# Side-chain swaps in a minibinder against a SpoU-type methyltransferase

The target is a tRNA/rRNA methyltransferase SpoU type domain-containing protein from Amygdaloideae.

Target sequence: MASAPRNDDEPTAEVDSQMPPGVVFLLTGLELVEIADSHALEPEFEYDAPHDPFDDLLAAYGMPVNIILESPINKAGRLQAVYVNSGSSNGYYEVKGHAKVPIGPKGFQQMWRELHQSGGVLQQGTEAVAWHENCGIPSLVEGLPANSRKIGVLSGKGRGTDLDTYILAAPSDQTLVFVVGEFANEGIENYIDEYVEVSGYSLAPSVCVGHICCALGKKWNIC

Starting binder: HLKSFEELLEILKNSDFSPSEFLKEGKKRGYTINEIAEIAFMYLMKEGKDYESIKDFFKILEENP

Co-folded model of the target and the binder:
Amino acid sequence: MASAPRNDDEPTAEVDSQMPPGVVFLLTGLELVEIADSHALEPEFEYDAPHDPFDDLLAAYGMPVNIILESPINKAGRLQAVYVNSGSSNGYYEVKGHAKVPIGPKGFQQMWRELHQSGGVLQQGTEAVAWHENCGIPSLVEGLPANSRKIGVLSGKGRGTDLDTYILAAPSDQTLVFVVGEFANEGIENYIDEYVEVSGYSLAPSVCVGHICCALGKKWNIC
Amino acid sequence: HLKSFEELLEILKNSDFSPSEFLKEGKKRGYTINEIAEIAFMYLMKEGKDYESIKDFFKILEENP
Repeated sequence: MASAPRNDDEPTAEVDSQMPPGVVFLLTGLELVEIADSHALEPEFEYDAPHDPFDDLLAAYGMPVNIILESPINKAGRLQAVYVNSGSSNGYYEVKGHAKVPIGPKGFQQMWRELHQSGGVLQQGTEAVAWHENCGIPSLVEGLPANSRKIGVLSGKGRGTDLDTYILAAPSDQTLVFVVGEFANEGIENYIDEYVEVSGYSLAPSVCVGHICCALGKKWNIC
Repeated sequence: HLKSFEELLEILKNSDFSPSEFLKEGKKRGYTINEIAEIAFMYLMKEGKDYESIKDFFKILEENP
């Protein structure tokens, strides 16, 4: 640079805007996506009673996404994206940290319709959700940072590194990509670098991502 | 027993339950560990509760199979 930086008006924003590698979540689970698409979209459900999203939340992927989006690590700007691999189509969703994603299949179906009617991009100020048509896991992985580490998330399987131990030791110069859900989908296990074990119990994906968000919050000292 | 997101949420909102008390009450009402944990995470995250409270909750879950 031929000229010196301005000290009196130079914001520390360049240093503050230098972002450490973030976290990515890849949610894949045929049961979550297919149930949300097919079972809880009956028109009469909304008219018959106050919505009871509990039963839908166990079957729908919206809950894991919303736990991540509401997390302090996202509020601190450390979430790069949430990817949702729909097992019933050739494509995946990309969800940015500022997105507003409905909980439950009716809201999600409405968002899905709006997304596709808008050419595969939903704007909420800036791009919030994108649908990547005819793109599978290989394309998704190619789009991840070159320094990324893909971590298979297990719960109750008795293998993999303890989650808290893994997070504590994880290098600060790598983007961590947590793969949660079904690993046989599109051969995703071929891209996993290592496995972590969240718990001795078999926990649902929504609970697993909650654990991960908490562990990262502790590592990064985010409240 | 009848399962309801609203019931568990009301229990959590209307009480000063510690994580162990919420787990005990949810189990007493026939909720699974996953159902209890999912509601607890959603509520605690939305309310801005610190991660130590959430961590203690899952430590208790692991110690009481």

All structures and binding outcomes here are computed predictions, and none has been measured.

## 1. F5I + F41L

F5I + F41L: predicted binding holds roughly steady versus the parent, our starting design. On binder helix 3, F41 lies against target I67, V207, G210, H211 and C214, while the smaller leucine keeps only V207. The binder repositions, and its M45 and F58 pick up contacts in that patch, which may compensate. Binder I5 grazes target I103 and G104, where F5 had no stable partner. Neither swap is kept.

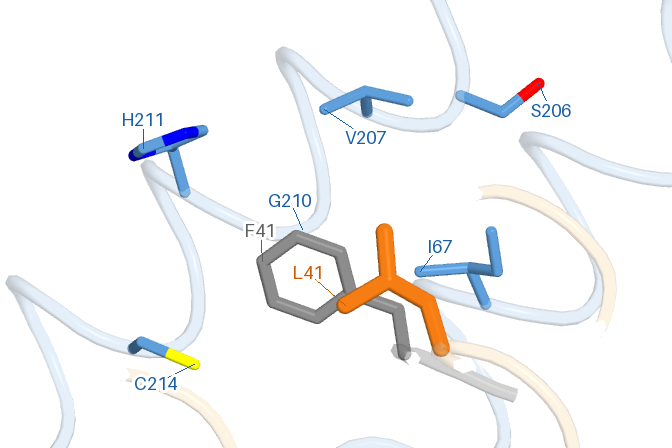
F41L beside target I67, V207, G210, H211 and C214, with the old side chain gray, the new one orange and target residues blue. Throughout, dashed lines are the polar contacts of just the one model drawn; a bond that most other predictions lack is treated as absent in the text.

## 2. E38K + E62D

Provided E38K + E62D is present, the binder's predicted hold on the target loosens. In the parent, binder E38 rests against target M63 and hydrogen-bonds to S206, while E62 on helix 4 touches target Y201. The mutant cannot be placed reliably. Lysine reverses the charge and cannot accept a hydrogen bond, and aspartate shortens the reach, so either could be responsible. The parent stays.

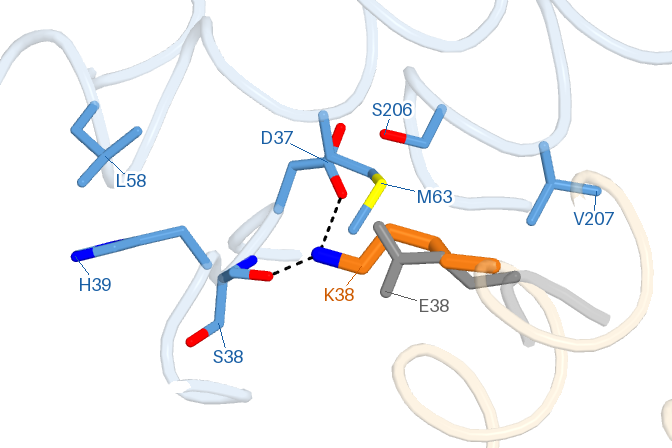
E38K with target L58, M63, S206 and V207.

## 3. A37K + Y51F

Checked in silico, A37K + Y51F looks like a downgrade. Binder A37 sits against target V207, a greasy neighbor that may not suit a long, charged lysine. Binder Y51 meets target P72, C214 and G217, and phenylalanine keeps its ring but drops the hydroxyl. With no dependable model of the mutant complex, the cause stays open, and both swaps are dropped.

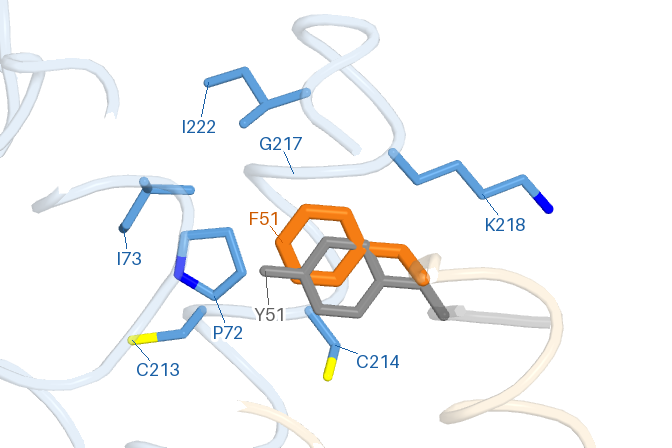
Y51F near target P72, C214, G217 and K218.

## 4. L2Y + M42W

With L2Y + M42W, the binder is expected to bind much more tightly. On binder helix 3, M42 touches only target M63, but tryptophan extends to N66 and I103 too, plausibly because its broad ring covers more surface. Binder Y2 finds target P43, where leucine had no lasting contact.

Elsewhere, binder M45 gains target G210 and a backbone hydrogen bond to K75, while binder Y51 lets go of P72 and G217. The swaps share the credit, and this mutant becomes the parent.

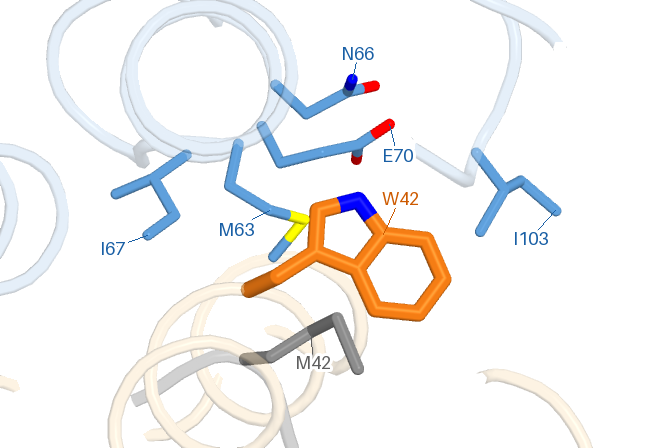
M42W among target M63, N66, I67, E70 and I103.

## 5. E35L + M45Q

Once E35L + M45Q is introduced, the design becomes a far weaker binder in the prediction, with no trustworthy placement on the target. Binder M45 normally nestles among target I67, E70, S71, P72 and G210. Glutamine is similar in length, but its polar amide may be costly to bury there. The other swap replaces binder E35, which touches target L41, and could also contribute. Neither is kept.

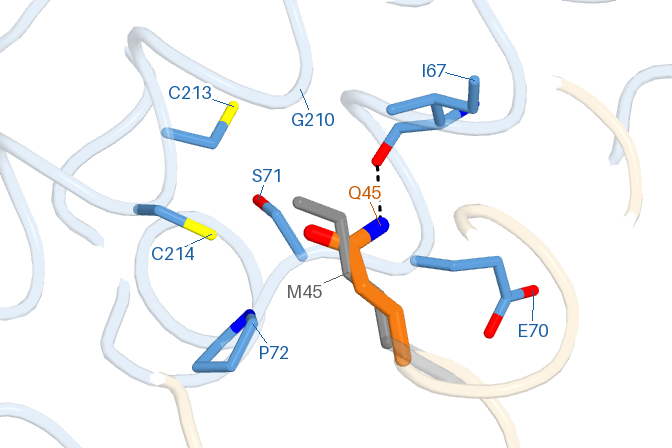
M45Q with target I67, E70, S71, P72 and G210.

## 6. F5W + E35V

Following F5W + E35V, the binder is predicted to bind much more weakly. In this parent, F5 on binder helix 1 touches target M63 and I103 and forms a backbone-to-backbone hydrogen bond with target L41. W5 keeps the packing but loses the bond, and binder V35 lacks the contact E35 made with L41. Losing hold of that target residue may matter, even though binder W42 gains target I67. The parent stands.

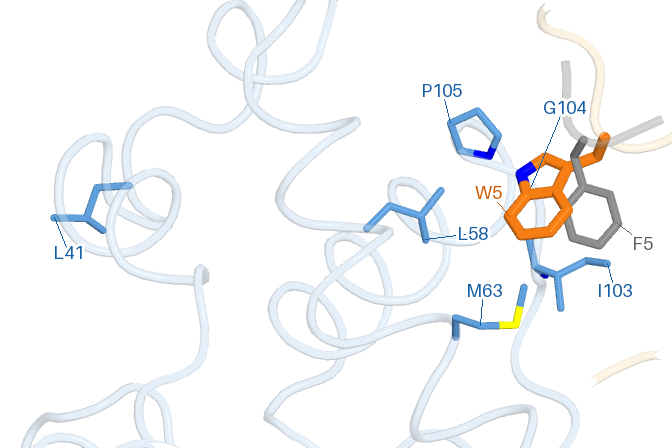
F5W near target L41, M63 and I103.

## 7. F41Y + K55D

F41Y + K55D: computed binding deteriorates sharply versus the parent. Binder Y41 touches the same target residues as F41, though it brings a hydroxyl into a largely nonpolar patch. On helix 4, K55 forms a salt bridge with target D164, and aspartate pairs with target K218 instead.

The binder also moves, and its Y31 and E35 leave target L41. The contacts alone do not readily explain so large a drop. Both swaps are discarded.

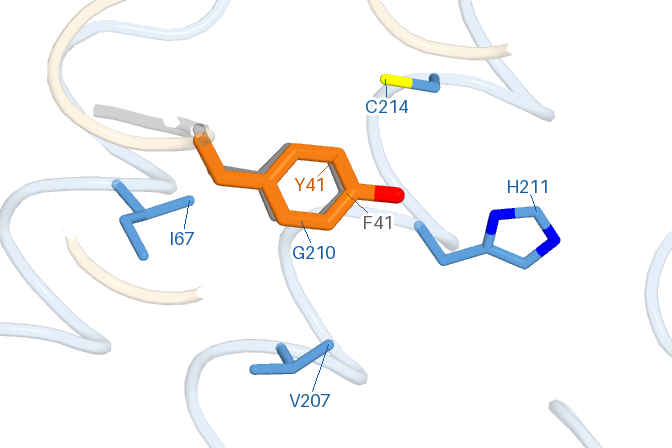
F41Y against target I67, V207, G210, H211 and C214.

## 8. E38S + M45A

Provided E38S + M45A is present, the modelled grip loosens greatly. Both binder side chains shrink. S38 loses the hydrogen bond to target S206 and only brushes its surroundings. A45 keeps the backbone bond to target K75 but gives up all of methionine's packing.

The binder settles differently, making new contacts with target F54 and L58, but these apparently cannot make up for a hollowed-out helix 3. The parent is unchanged.

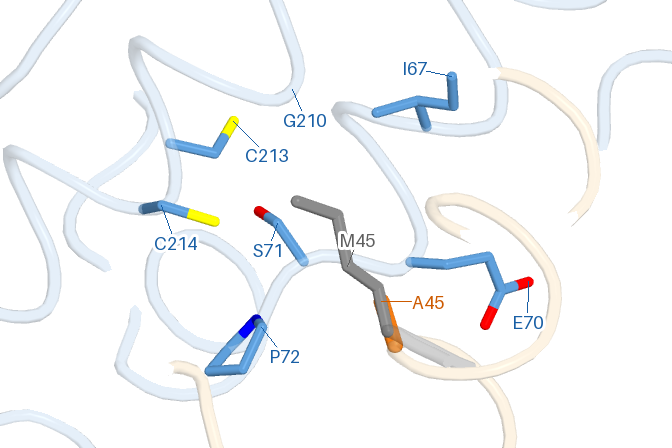
M45A facing target I67, E70, S71, P72 and G210.

## 9. A37F + F58I

Checked in silico, A37F + F58I looks like a wash. Binder F37 keeps alanine's contact with target V207 and adds L203, so a large nonpolar group can fit here. On helix 4, F58 leans on target H211, which isoleucine scarcely reaches. A gain and a loss may cancel, or both may matter little. Neither swap is carried forward.

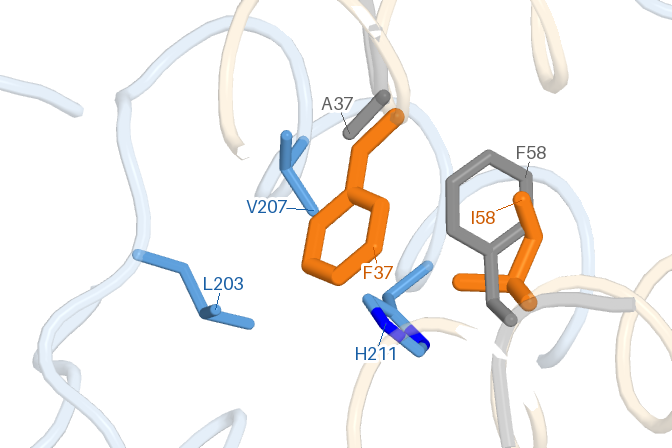
A37F and F58I with target L203, V207 and H211.

## 10. Y2W + K46D

With Y2W + K46D, the binder is expected to bind far less tightly, and its position on the target becomes uncertain. Binder K46 lies against target E70, so aspartate would put a negative charge beside another. Repulsion is a reasonable suspect, but the bulkier tryptophan may also disturb the contact between binder Y2 and target P43. We keep the parent.

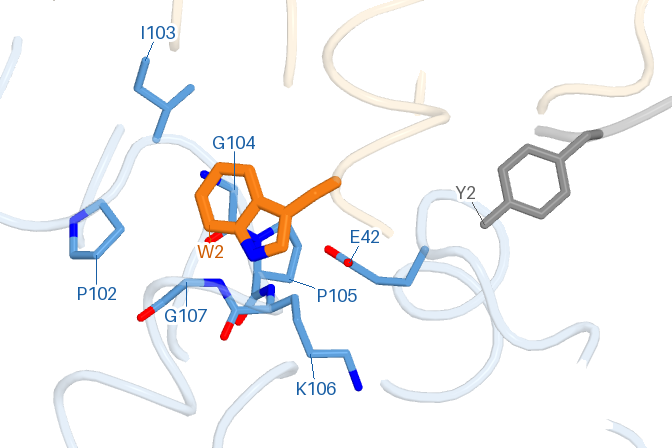
Y2W, with the mutant laid onto the parent's pose, near target E42, P102, I103 and G104.

## 11. M45F + P65A

Once M45F + P65A is introduced, the design becomes a much tighter binder in the prediction. Binder F45 retains methionine's contacts with target I67, E70, S71, P72 and G210, plus the backbone bond to K75, and now reaches C213. The binder adjusts its seating, and its Y31 and E35 release target L41, so those contacts seem dispensable.

Binder position 65 has no consistent target partner before or after. That suggests the ring filling out the pocket at 45 drives the gain, though it is not tested alone. This mutant is the new parent.

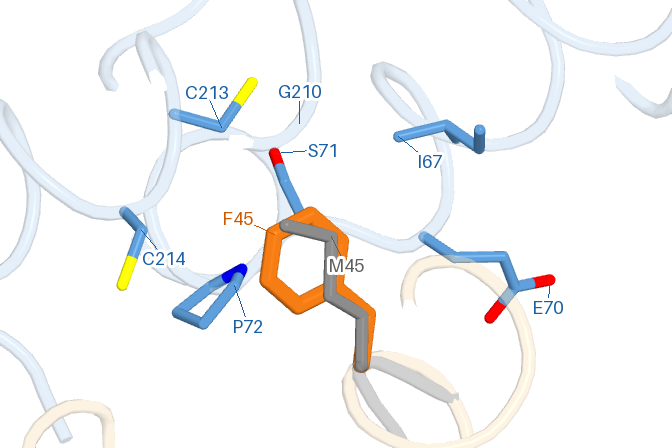
M45F among target I67, E70, S71, P72, G210 and C213.

## 12. F5Q + F41L

Following F5Q + F41L, the binder is predicted to bind more weakly. Binder L41 again keeps only target V207, giving up I67, G210 and H211. Binder Q5 touches target M63 in place of I103. The binder slides, gaining target L203 and Y201 but breaking the salt bridge from its K55 to target D164.

F41L was part of a neutral pair in mutant 1, so the difference could lie in the polar Q5 or the changed parent. The swaps are not kept.

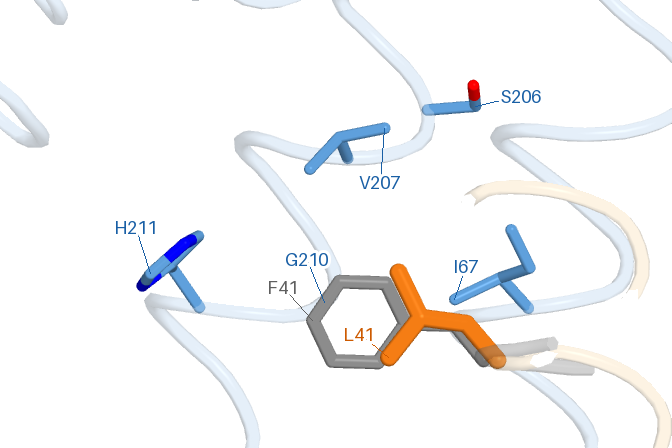
F41L with target I67, V207, G210 and H211.

## 13. F41T + K49L

F41T + K49L: predicted binding deteriorates versus the parent. Short, polar threonine at binder position 41 reaches target I67 but loses V207, G210 and H211, and the binder changes position. Binder loop residue 49 has no regular target contact as lysine or leucine, making the missing ring the likelier cause. The parent remains.

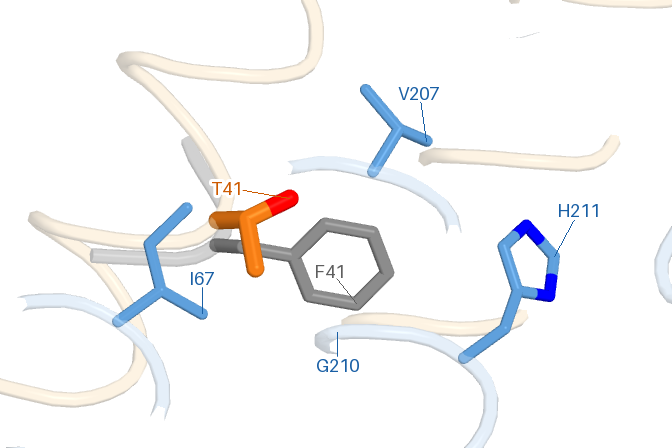
F41T beside target I67, V207, G210 and H211.

## 14. N34I + D50V

Provided N34I + D50V is present, the predicted hold loosens drastically, and no convincing complex emerges. Binder N34 hydrogen-bonds to the backbone of target A204, something an isoleucine side chain cannot do. Binder D50 only skims target C223, so the lost bond is the more obvious explanation, although valine could also unsettle the binder's loop. Both swaps are dropped.

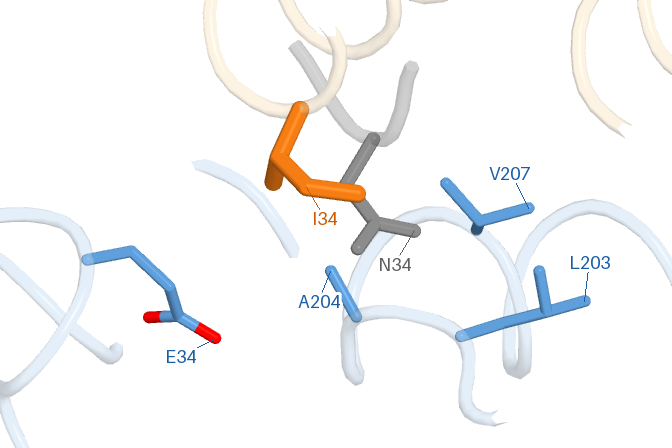
N34I near target L203, A204 and V207.

## 15. F41N + E52S

Checked in silico, F41N + E52S looks like a major downgrade. Like threonine, asparagine at binder position 41 retains only target I67, leaving a polar amide where the ring sat. The binder moves, and its Y51 loses target K218. Binder position 52 stays without a steady partner, so the change at 41 probably matters more. The parent is retained.

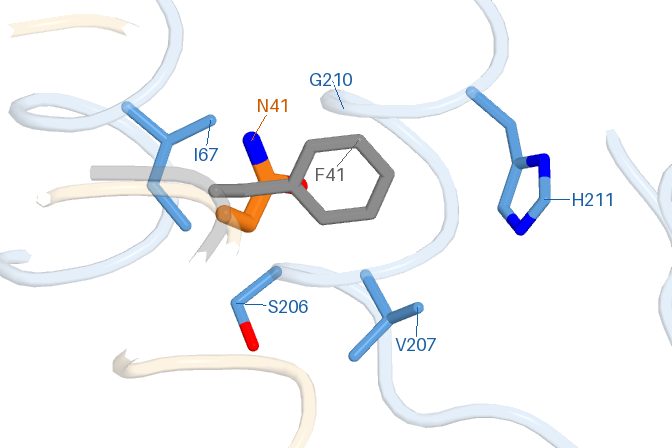
F41N with target I67, V207, G210 and H211.

## What this target wants

The best design is mutant 11, which carries L2Y + M42W + M45F + P65A and is predicted to bind far better than the start, with a confidently modelled interface.

Final binder: HYKSFEELLEILKNSDFSPSEFLKEGKKRGYTINEIAEIAFWYLFKEGKDYESIKDFFKILEENA

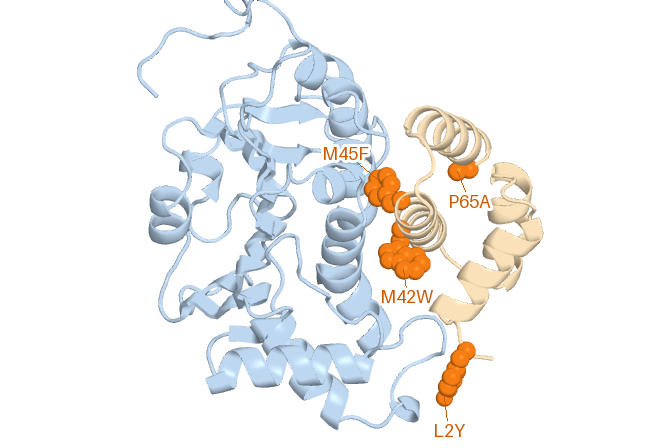
The whole final complex, with the target pale blue, the binder pale orange and side chains that differ from the start as orange spheres.

The predictions favor an aromatic face on binder helix 3. F41 covers target I67, V207, G210 and H211. W42 spans target M63, N66, E70 and I103, and F45 fills the site between target I67, P72, G210 and C213. Every swap came in a pair, so individual preferences remain inferences.

Around that core, the favored binder keeps hydrogen-bonding side chains: N34 for the target A204 backbone, E38 for S206 and E62 for H211. It also keeps lysines at 46 and 55, facing the target's acidic E70 and D164. Binder F5, Y51, I54 and F58 add packing against target I103, K218, C214 and H211, respectively, and position 37 appears to accept alanine or phenylalanine beside target V207.

The predictions argue against small or polar side chains at binder positions 41 and 45, and even tyrosine at 41 is suspect. They also disfavor removing the hydrogen bonds at 34 and 38, putting lysine at 37, or placing aspartate at 46 or 55, opposite the target's own negative charges.